Mutating a nanobody against a phage peptidase

A phenylalanine on a strand of a Caudoviricetes peptidase lay against the starting nanobody's framework and CDR2. Beside it, a target helix offered leucines, another phenylalanine and a rim of charged residues. All structures and binding outcomes described here were computed predictions rather than measurements.

Target sequence: MRKLEIESLEELEAIFREKTVDMTDNIREGIEEAMKNKKKTAILFEIFMDGMDTSFEISLASKEWITALENCLKHYGEWEMSDEAIDTYLLIKELKSKKL

Starting nanobody: QVQLQESGGGLVQAGGSLRLSCAASGSFDSNDMVGWYRQAPGKQRELVAHSLDGGITLYADSVKGRFTISRDNAKNTVYLQMNSLKPEDTAVYYCNARPSFRGPDPEDYWGQGTQVTVSS

Backbone model:
């Protein structure tokens, strides 16, 4: 689980908007780990925010996983990262097959 | 302008559940960050949970696994489902909205608060 130190919620929002390879990998891997462990929530990051006494957990509920993975697949395709795109597609296929 | 109104607070026994609602007058953009803060007597207001863009959620360590934030954009409403409540959760709970793309001033909007009291 990746740890992030930030100054504010605005900084956190900007980090997620940038859609970096590292962020995309962490989302995909977090969902994959949750699927393997039969969890209902993917834990993505632990956040430490300036001026606060506690940490925060960034997570993604299972109802959001297909949409999040489809976004990952789009980004991997744009970056021509074929191996990661295939891995992401297979995760999506597995999630959709559970409804059949 | 966005005005926020919380509801659903009350008295509940430890181990119980409560669902808070925050209704907005006006419209939430799907990109607006909305969430919940709380303030216990004699303490500073603290962040409890926040909904972020893309369905991503943030939870304080003290409530993770017990609280769930959700939003219904069609109803302009944000919810906080609180399970396995503890006396330490006793506080006034405030709804907060951060309009990511609105106005010249990046000021937060706050509700008036709803009291949650958890008895042992």

Numbering runs sequentially along each chain and follows no antibody scheme. That strand residue, target Phe56, touched binder Leu47, Leu58 and Ala60, while binder Thr57, Tyr59 and Asp61 formed backbone hydrogen bonds with target Ser59, Glu57 and Ser55. Each round mutated the parent sequence, meaning the best design so far.

Round 1, M33E/G55D/R98M, ranked far worse, and the model could not place the binder reliably. Binder Met33 had rested on target Leu9 and Glu13, Gly55 had grazed target Glu64, and Arg98 had formed a salt bridge with target Glu10. Adding acids while removing a positive charge may have caused repulsion from these glutamates.

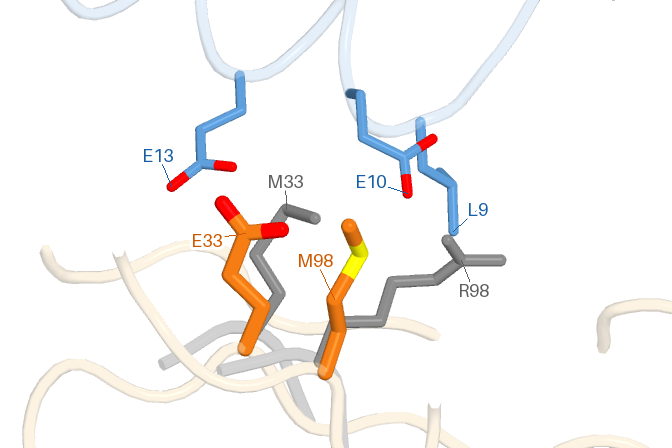
R98M and M33E overlaid on the earlier pose, with old side chains gray, new ones orange, and target Leu9, Glu10 and Glu13 blue. Only one of the repeated predictions is pictured each time, with dashes for its possible hydrogen bonds; the description keeps to bonds found in a majority of the models.

In round 2, L58F was predicted to be strongly deleterious. Binder Leu58, in CDR2, had nestled against target Phe56 and Ile58, and no dependable pose survived its replacement. Phenylalanine is also hydrophobic, so its rigid bulk was the likely problem.

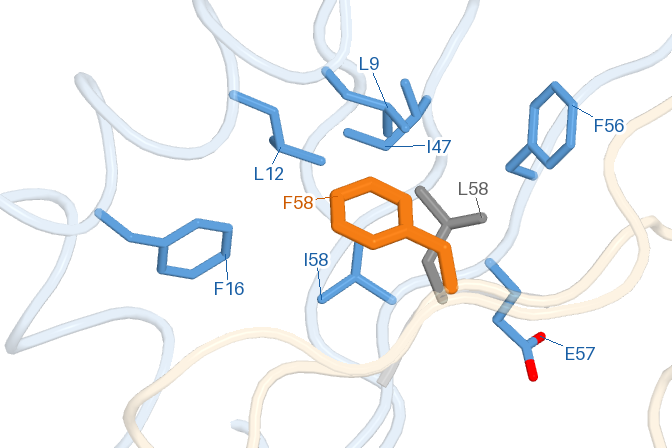
L58F overlaid on the earlier pose near target Leu9, Phe56 and Ile58.

With L52Y/I56D/S100A in round 3, predicted affinity fell sharply and the pose became uncertain. Binder Leu52 and Ile56 had both covered target Phe16, and Ser100 had hydrogen-bonded to target Glu13. An aspartate would plausibly suit that aromatic surface poorly, although its effect was not isolated.

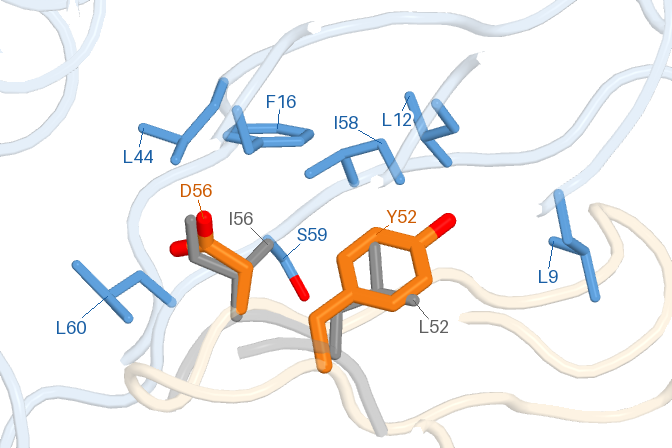
L52Y and I56D overlaid on the earlier pose near target Leu12, Phe16 and Leu44.

Round 4 tried N31K/R98W, which ranked worse. The binder lost a glancing contact from CDR1 Asn31 to target Glu13, along with the salt bridge from CDR3 Arg98 to target Glu10. Neither replacement found a lasting partner.

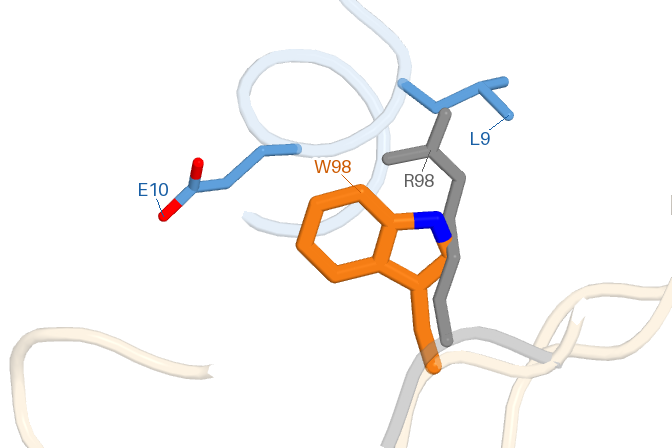
R98W beside target Leu9 and Glu10.

L52R, in round 5, made the nanobody far less likely to bind, by the model, which settled on no clear complex. Binder Leu52 had sat against target Leu12 and Phe16, a greasy surface probably unable to accommodate a long, charged side chain.

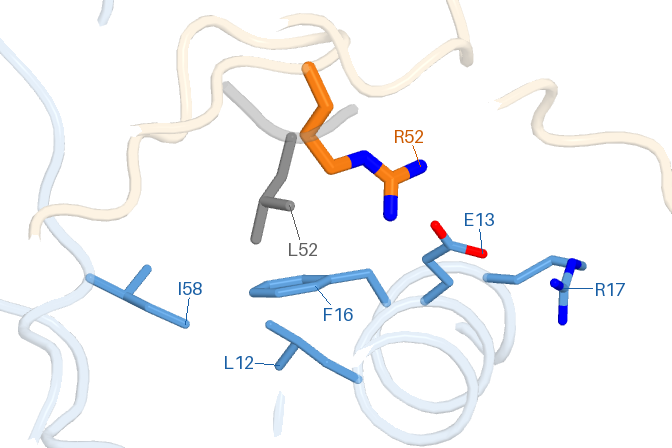
L52R near target Leu12, Glu13, Phe16 and Arg17.

Round 6, L58H/Y59E/R98D, was predicted to weaken binding. The nanobody moved to a different pose, giving up the strand contacts of its Leu58 and Tyr59. Binder His58 instead met target Asp83 and Ile86, and Asp98 hydrogen-bonded to target Tyr89. These new partners apparently did not make up for the old ones.

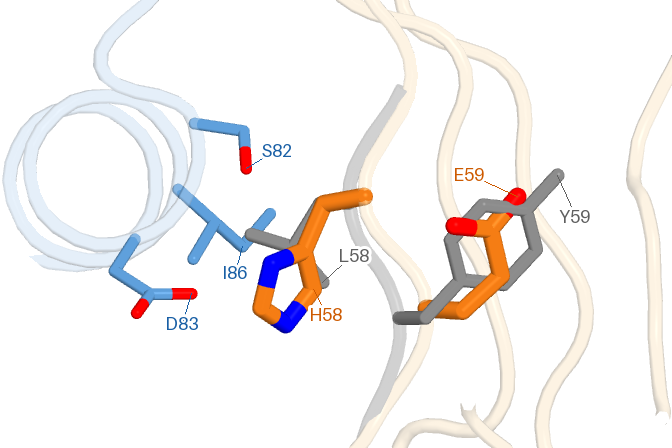
L58H and Y59E near target Ser82, Asp83 and Ile86, with the old binder overlaid on the new pose.

R98W/S100N ranked worse in round 7. Binder Trp98 leaned on target Glu10 but could not replace the salt bridge, and Asn100 dropped serine's hydrogen bond to target Glu13. That glutamate gained a salt bridge with binder Arg102, but also a like-charged neighbor in binder Asp53.

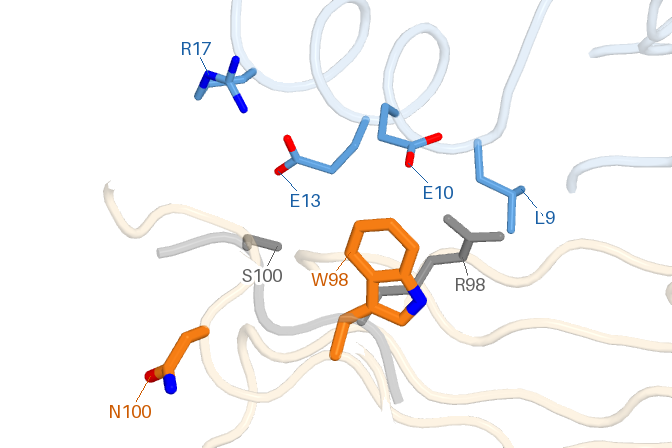
R98W and S100N near target Leu9, Glu10 and Glu13.

In round 8, L58M/P106L was predicted to be beneficial and became the parent sequence. Binder Met58 kept target Phe56 and Ile58 and also reached Leu9, while binder Ile56 picked up target Leu44. Binder position 106 made no stable contact before or after. The contacts suggest that methionine's flexible reach helped, though neither mutation was tested alone.

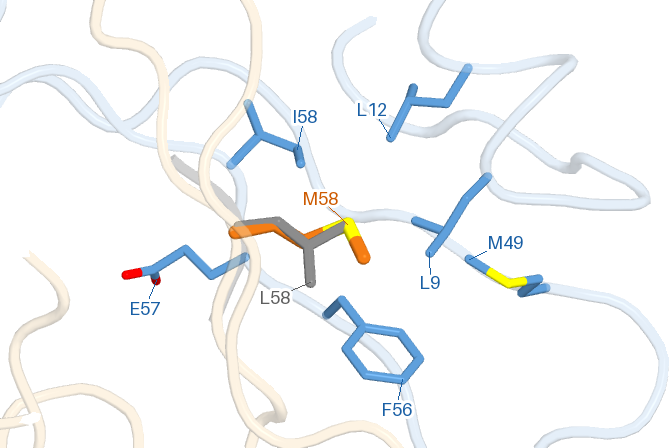
L58M among target Leu9, Phe56 and Ile58.

Predicted affinity rose with I56M in round 9, and the mutation was carried forward. Binder Met56 retained target Phe16 and Leu44 and added Ile58, suggesting that an unbranched hydrophobic chain fitted this patch better. Meanwhile binder Leu52 shifted from target Phe16 to Ile58, binder Met33 left target Leu9, and binder Thr57 lost a hydrogen bond to target Ser59.

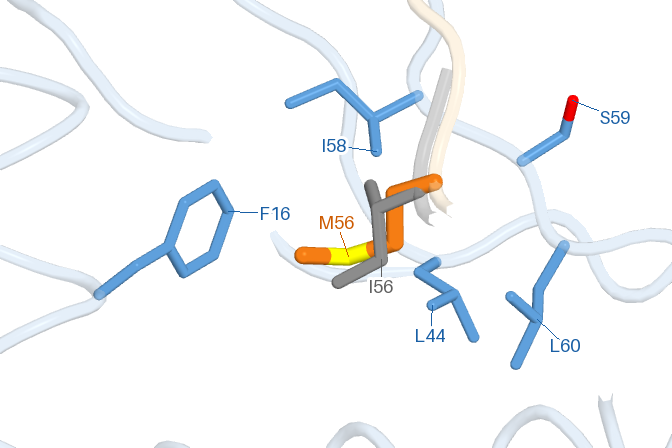
I56M among target Phe16, Leu44 and Ile58.

Round 10, F101M, was predicted to be neutral and was not kept. By now binder Phe101, in CDR3, only brushed target Glu10 and Glu13, and methionine made no persistent contact.

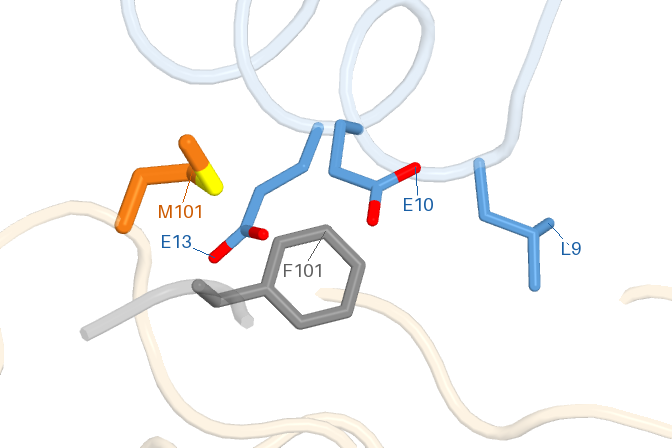
F101M near target Leu9, Glu10 and Glu13.

F101R ranked about level with the parent sequence in round 11 and was set aside. Despite the nearby target glutamates, arginine found no stable partner, suggesting that this position contributed little.

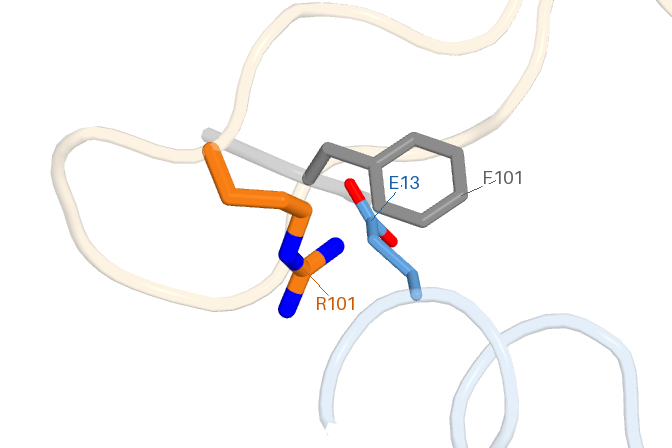
F101R near target Glu13, with the old binder overlaid on the new pose.

Round 12 brought G55I/Y59R/R98S, and predicted affinity fell steeply. Binder Ile55 gained packing against target Leu60, Glu64, Thr67 and Ala68, and binder Arg59 preserved the backbone bond to target Glu57. Binder Ser98 lost arginine's contact with target Leu9. These contacts do not readily explain so large a fall.

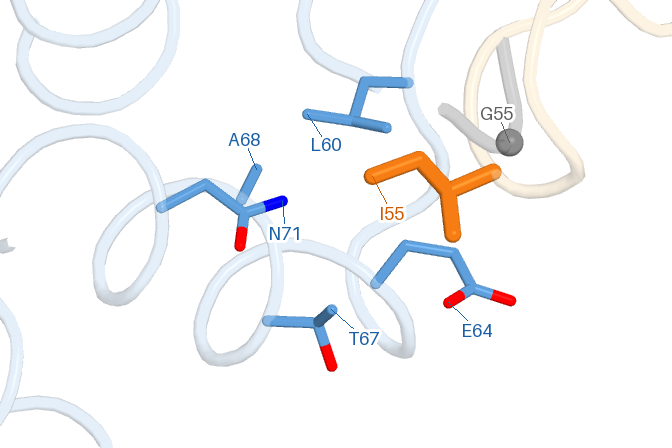
G55I beside target Leu60, Glu64, Thr67 and Ala68.

S100Q, in round 13, left predicted affinity essentially unchanged, so the parent sequence stood. Neither serine nor glutamine at this CDR3 position engaged the target consistently.

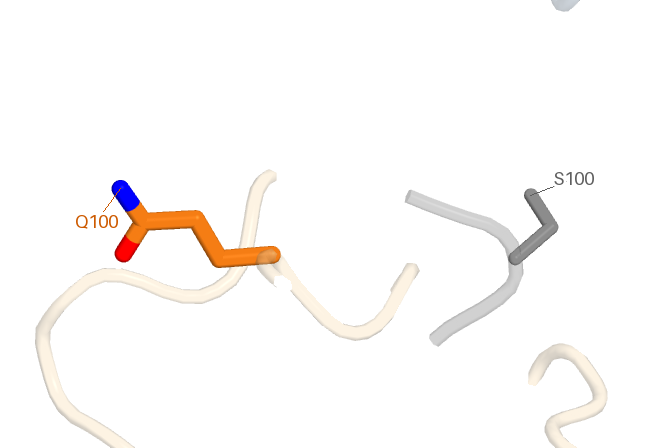
S100Q with the old binder overlaid on the new pose and no target residue close enough to draw.

In round 14, L52Y/R98L/F101I ranked far worse and yielded no trustworthy pose. Binder Leu52 had contacted target Ile58, Arg98 had lain against target Leu9, and Phe101 had been peripheral. Tyrosine may have crowded binder position 52, but here, as in round 3, it came with other mutations.

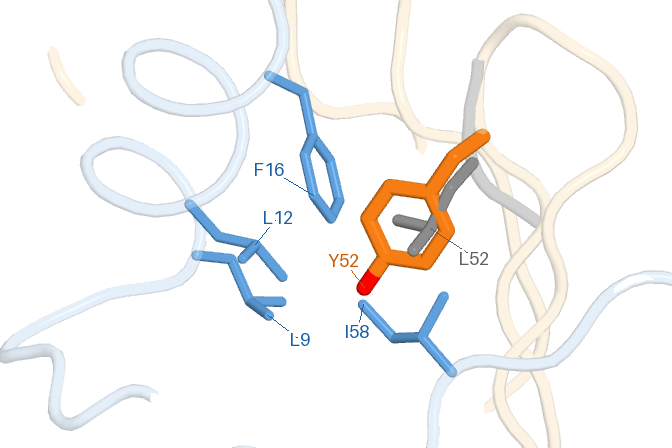
L52Y near target Leu12, Phe16 and Ile58.

Round 15, D53M/P99V/S100R, was predicted to strengthen binding and became the parent sequence. None of the replaced residues had held a steady contact. Now binder Met53 lay against target Glu13 and Phe16, and binder Arg100 formed a salt bridge with that glutamate, albeit near target Arg17. Binder Val99 stayed unengaged, while Leu106 reached target Glu10 and Glu13. Removing an acid and adding a base plausibly suited this acidic stretch of helix.

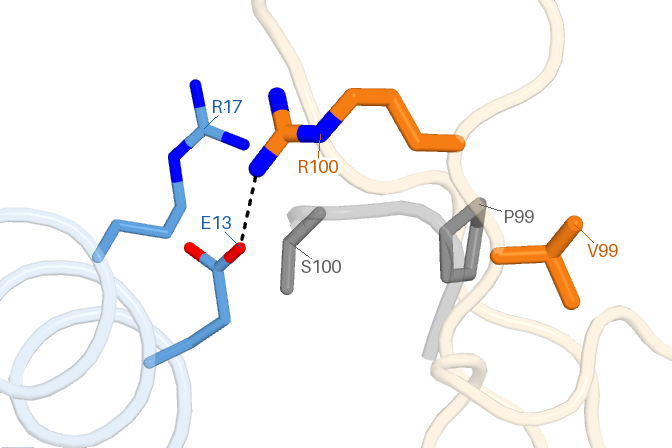
S100R and P99V with target Glu13 and Arg17, the old binder overlaid on the new pose.

G54L/R98Q/R100G was predicted to be deleterious in round 16. Binder Gln98 still touched target Leu9, but the salt bridges to target Glu10 and Glu13 were both gone. Binder Leu54 only skimmed target Leu60 and Asn71, probably offering little in return.

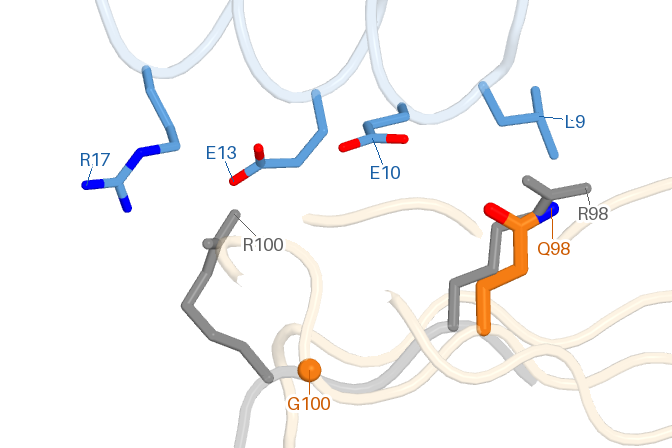
R98Q and R100G near target Leu9, Glu10 and Glu13.

Round 17, T57L/Y59I/R98I, ranked better and was carried forward. Binder Leu57 and Ile59 kept the backbone bonds to target Ser59 and Glu57. Binder Ile98 held target Leu9 without the Glu10 salt bridge, so that bridge appeared dispensable here. In the framework, Leu47 gained target Met49, and Asp61 gained target Phe56 while nearing the like-charged Glu57. Isoleucine's preference for strands may have helped at binder position 59, but no single mutation can be credited.

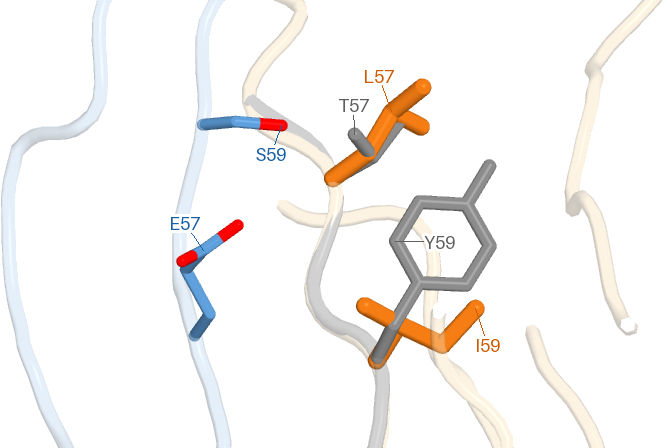
T57L and Y59I beside target Glu57 and Ser59.

With M58I/I59Y in round 18, the model judged binding far less likely. Binder Ile58 kept target Phe56 and Ile58 but lost methionine's reach to target Leu9, Leu12 and Ile47. Binder Tyr59 lacked the backbone bond to target Glu57, and binder Leu47 left target Leu9 and Met49. Tyrosine had made that bond earlier, so suspicion falls on the shorter, branched isoleucine.

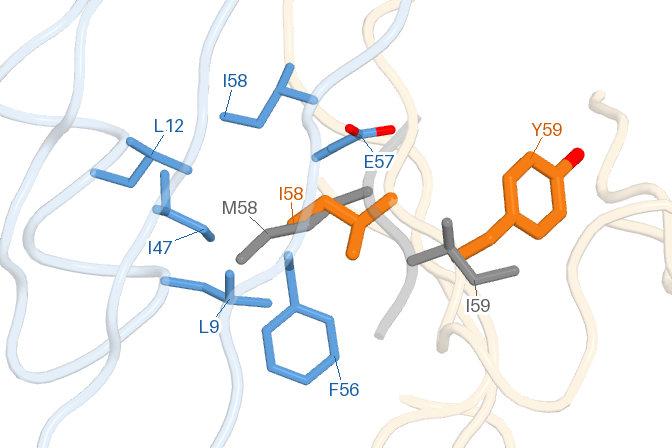
M58I and I59Y near target Leu9, Phe56, Glu57 and Ile58.

Round 19, M33Q/M58Q, was predicted to weaken binding greatly, leaving no reliable pose. Binder Met33 had touched target Glu13, and Met58 had spanned the hydrophobic patch between helix and strand. Glutamine is about as long as methionine, but its polar amide was probably a poor match for that patch.

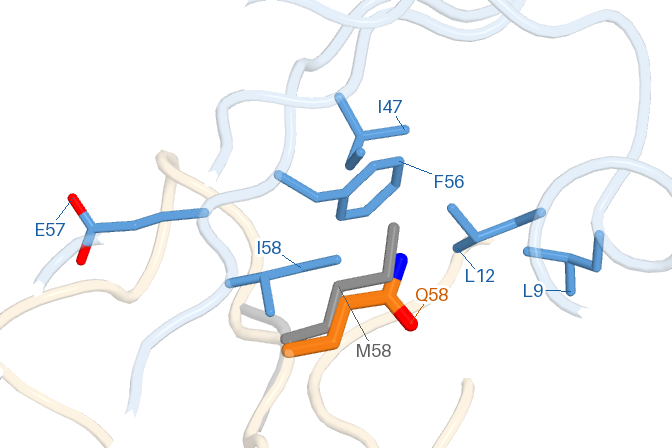
M58Q among target Leu9, Leu12, Ile47, Phe56 and Ile58.

The best design was the one from round 17, which ranked far better than the start and had a confidently predicted interface. It carried D53M/I56M/T57L/L58M/Y59I/R98I/P99V/S100R/P106L.

Final nanobody: QVQLQESGGGLVQAGGSLRLSCAASGSFDSNDMVGWYRQAPGKQRELVAHSLMGGMLMIADSVKGRFTISRDNAKNTVYLQMNSLKPEDTAVYYCNAIVRFRGPDLEDYWGQGTQVTVSS

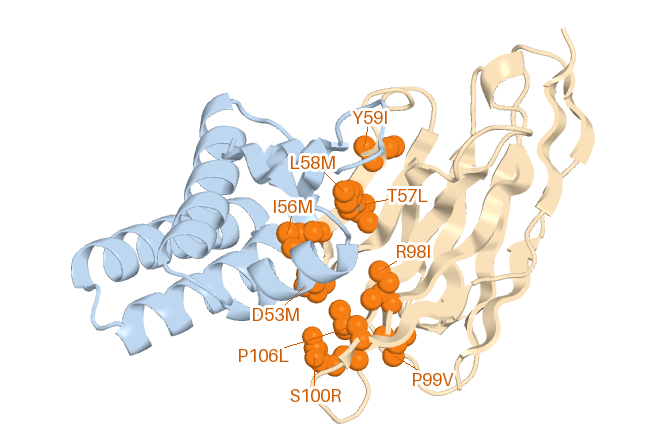
The final complex, with the target pale blue, the binder pale orange and side chains that differ from the start as orange spheres.

The predictions favored a binder whose CDR2 paired with the target's strand while filling the hydrophobic patch beside it. Binder positions 57, 59 and 61 supplied the backbone hydrogen bonds. Flexible, nonpolar methionines suited position 58, against target Leu9, Leu12, Ile47, Phe56 and Ile58, and position 56, against target Phe16, Leu44 and Ile58. Binder Leu47, Leu52 and Met53 extended that packing. Along the helix, the best design set Ile98 against target Leu9 and Arg100 against target Glu13, though both arrived with other mutations. Binder position 101 tolerated quite different side chains.

The clearest things to avoid, by the model, were phenylalanine at binder position 58 and arginine at 52. Combined mutations also argued, less directly, against isoleucine or polar residues at 58, tyrosine at 52, replacing the glycines at 54 and 55, and adding acids near target Phe16 or the glutamates around the site.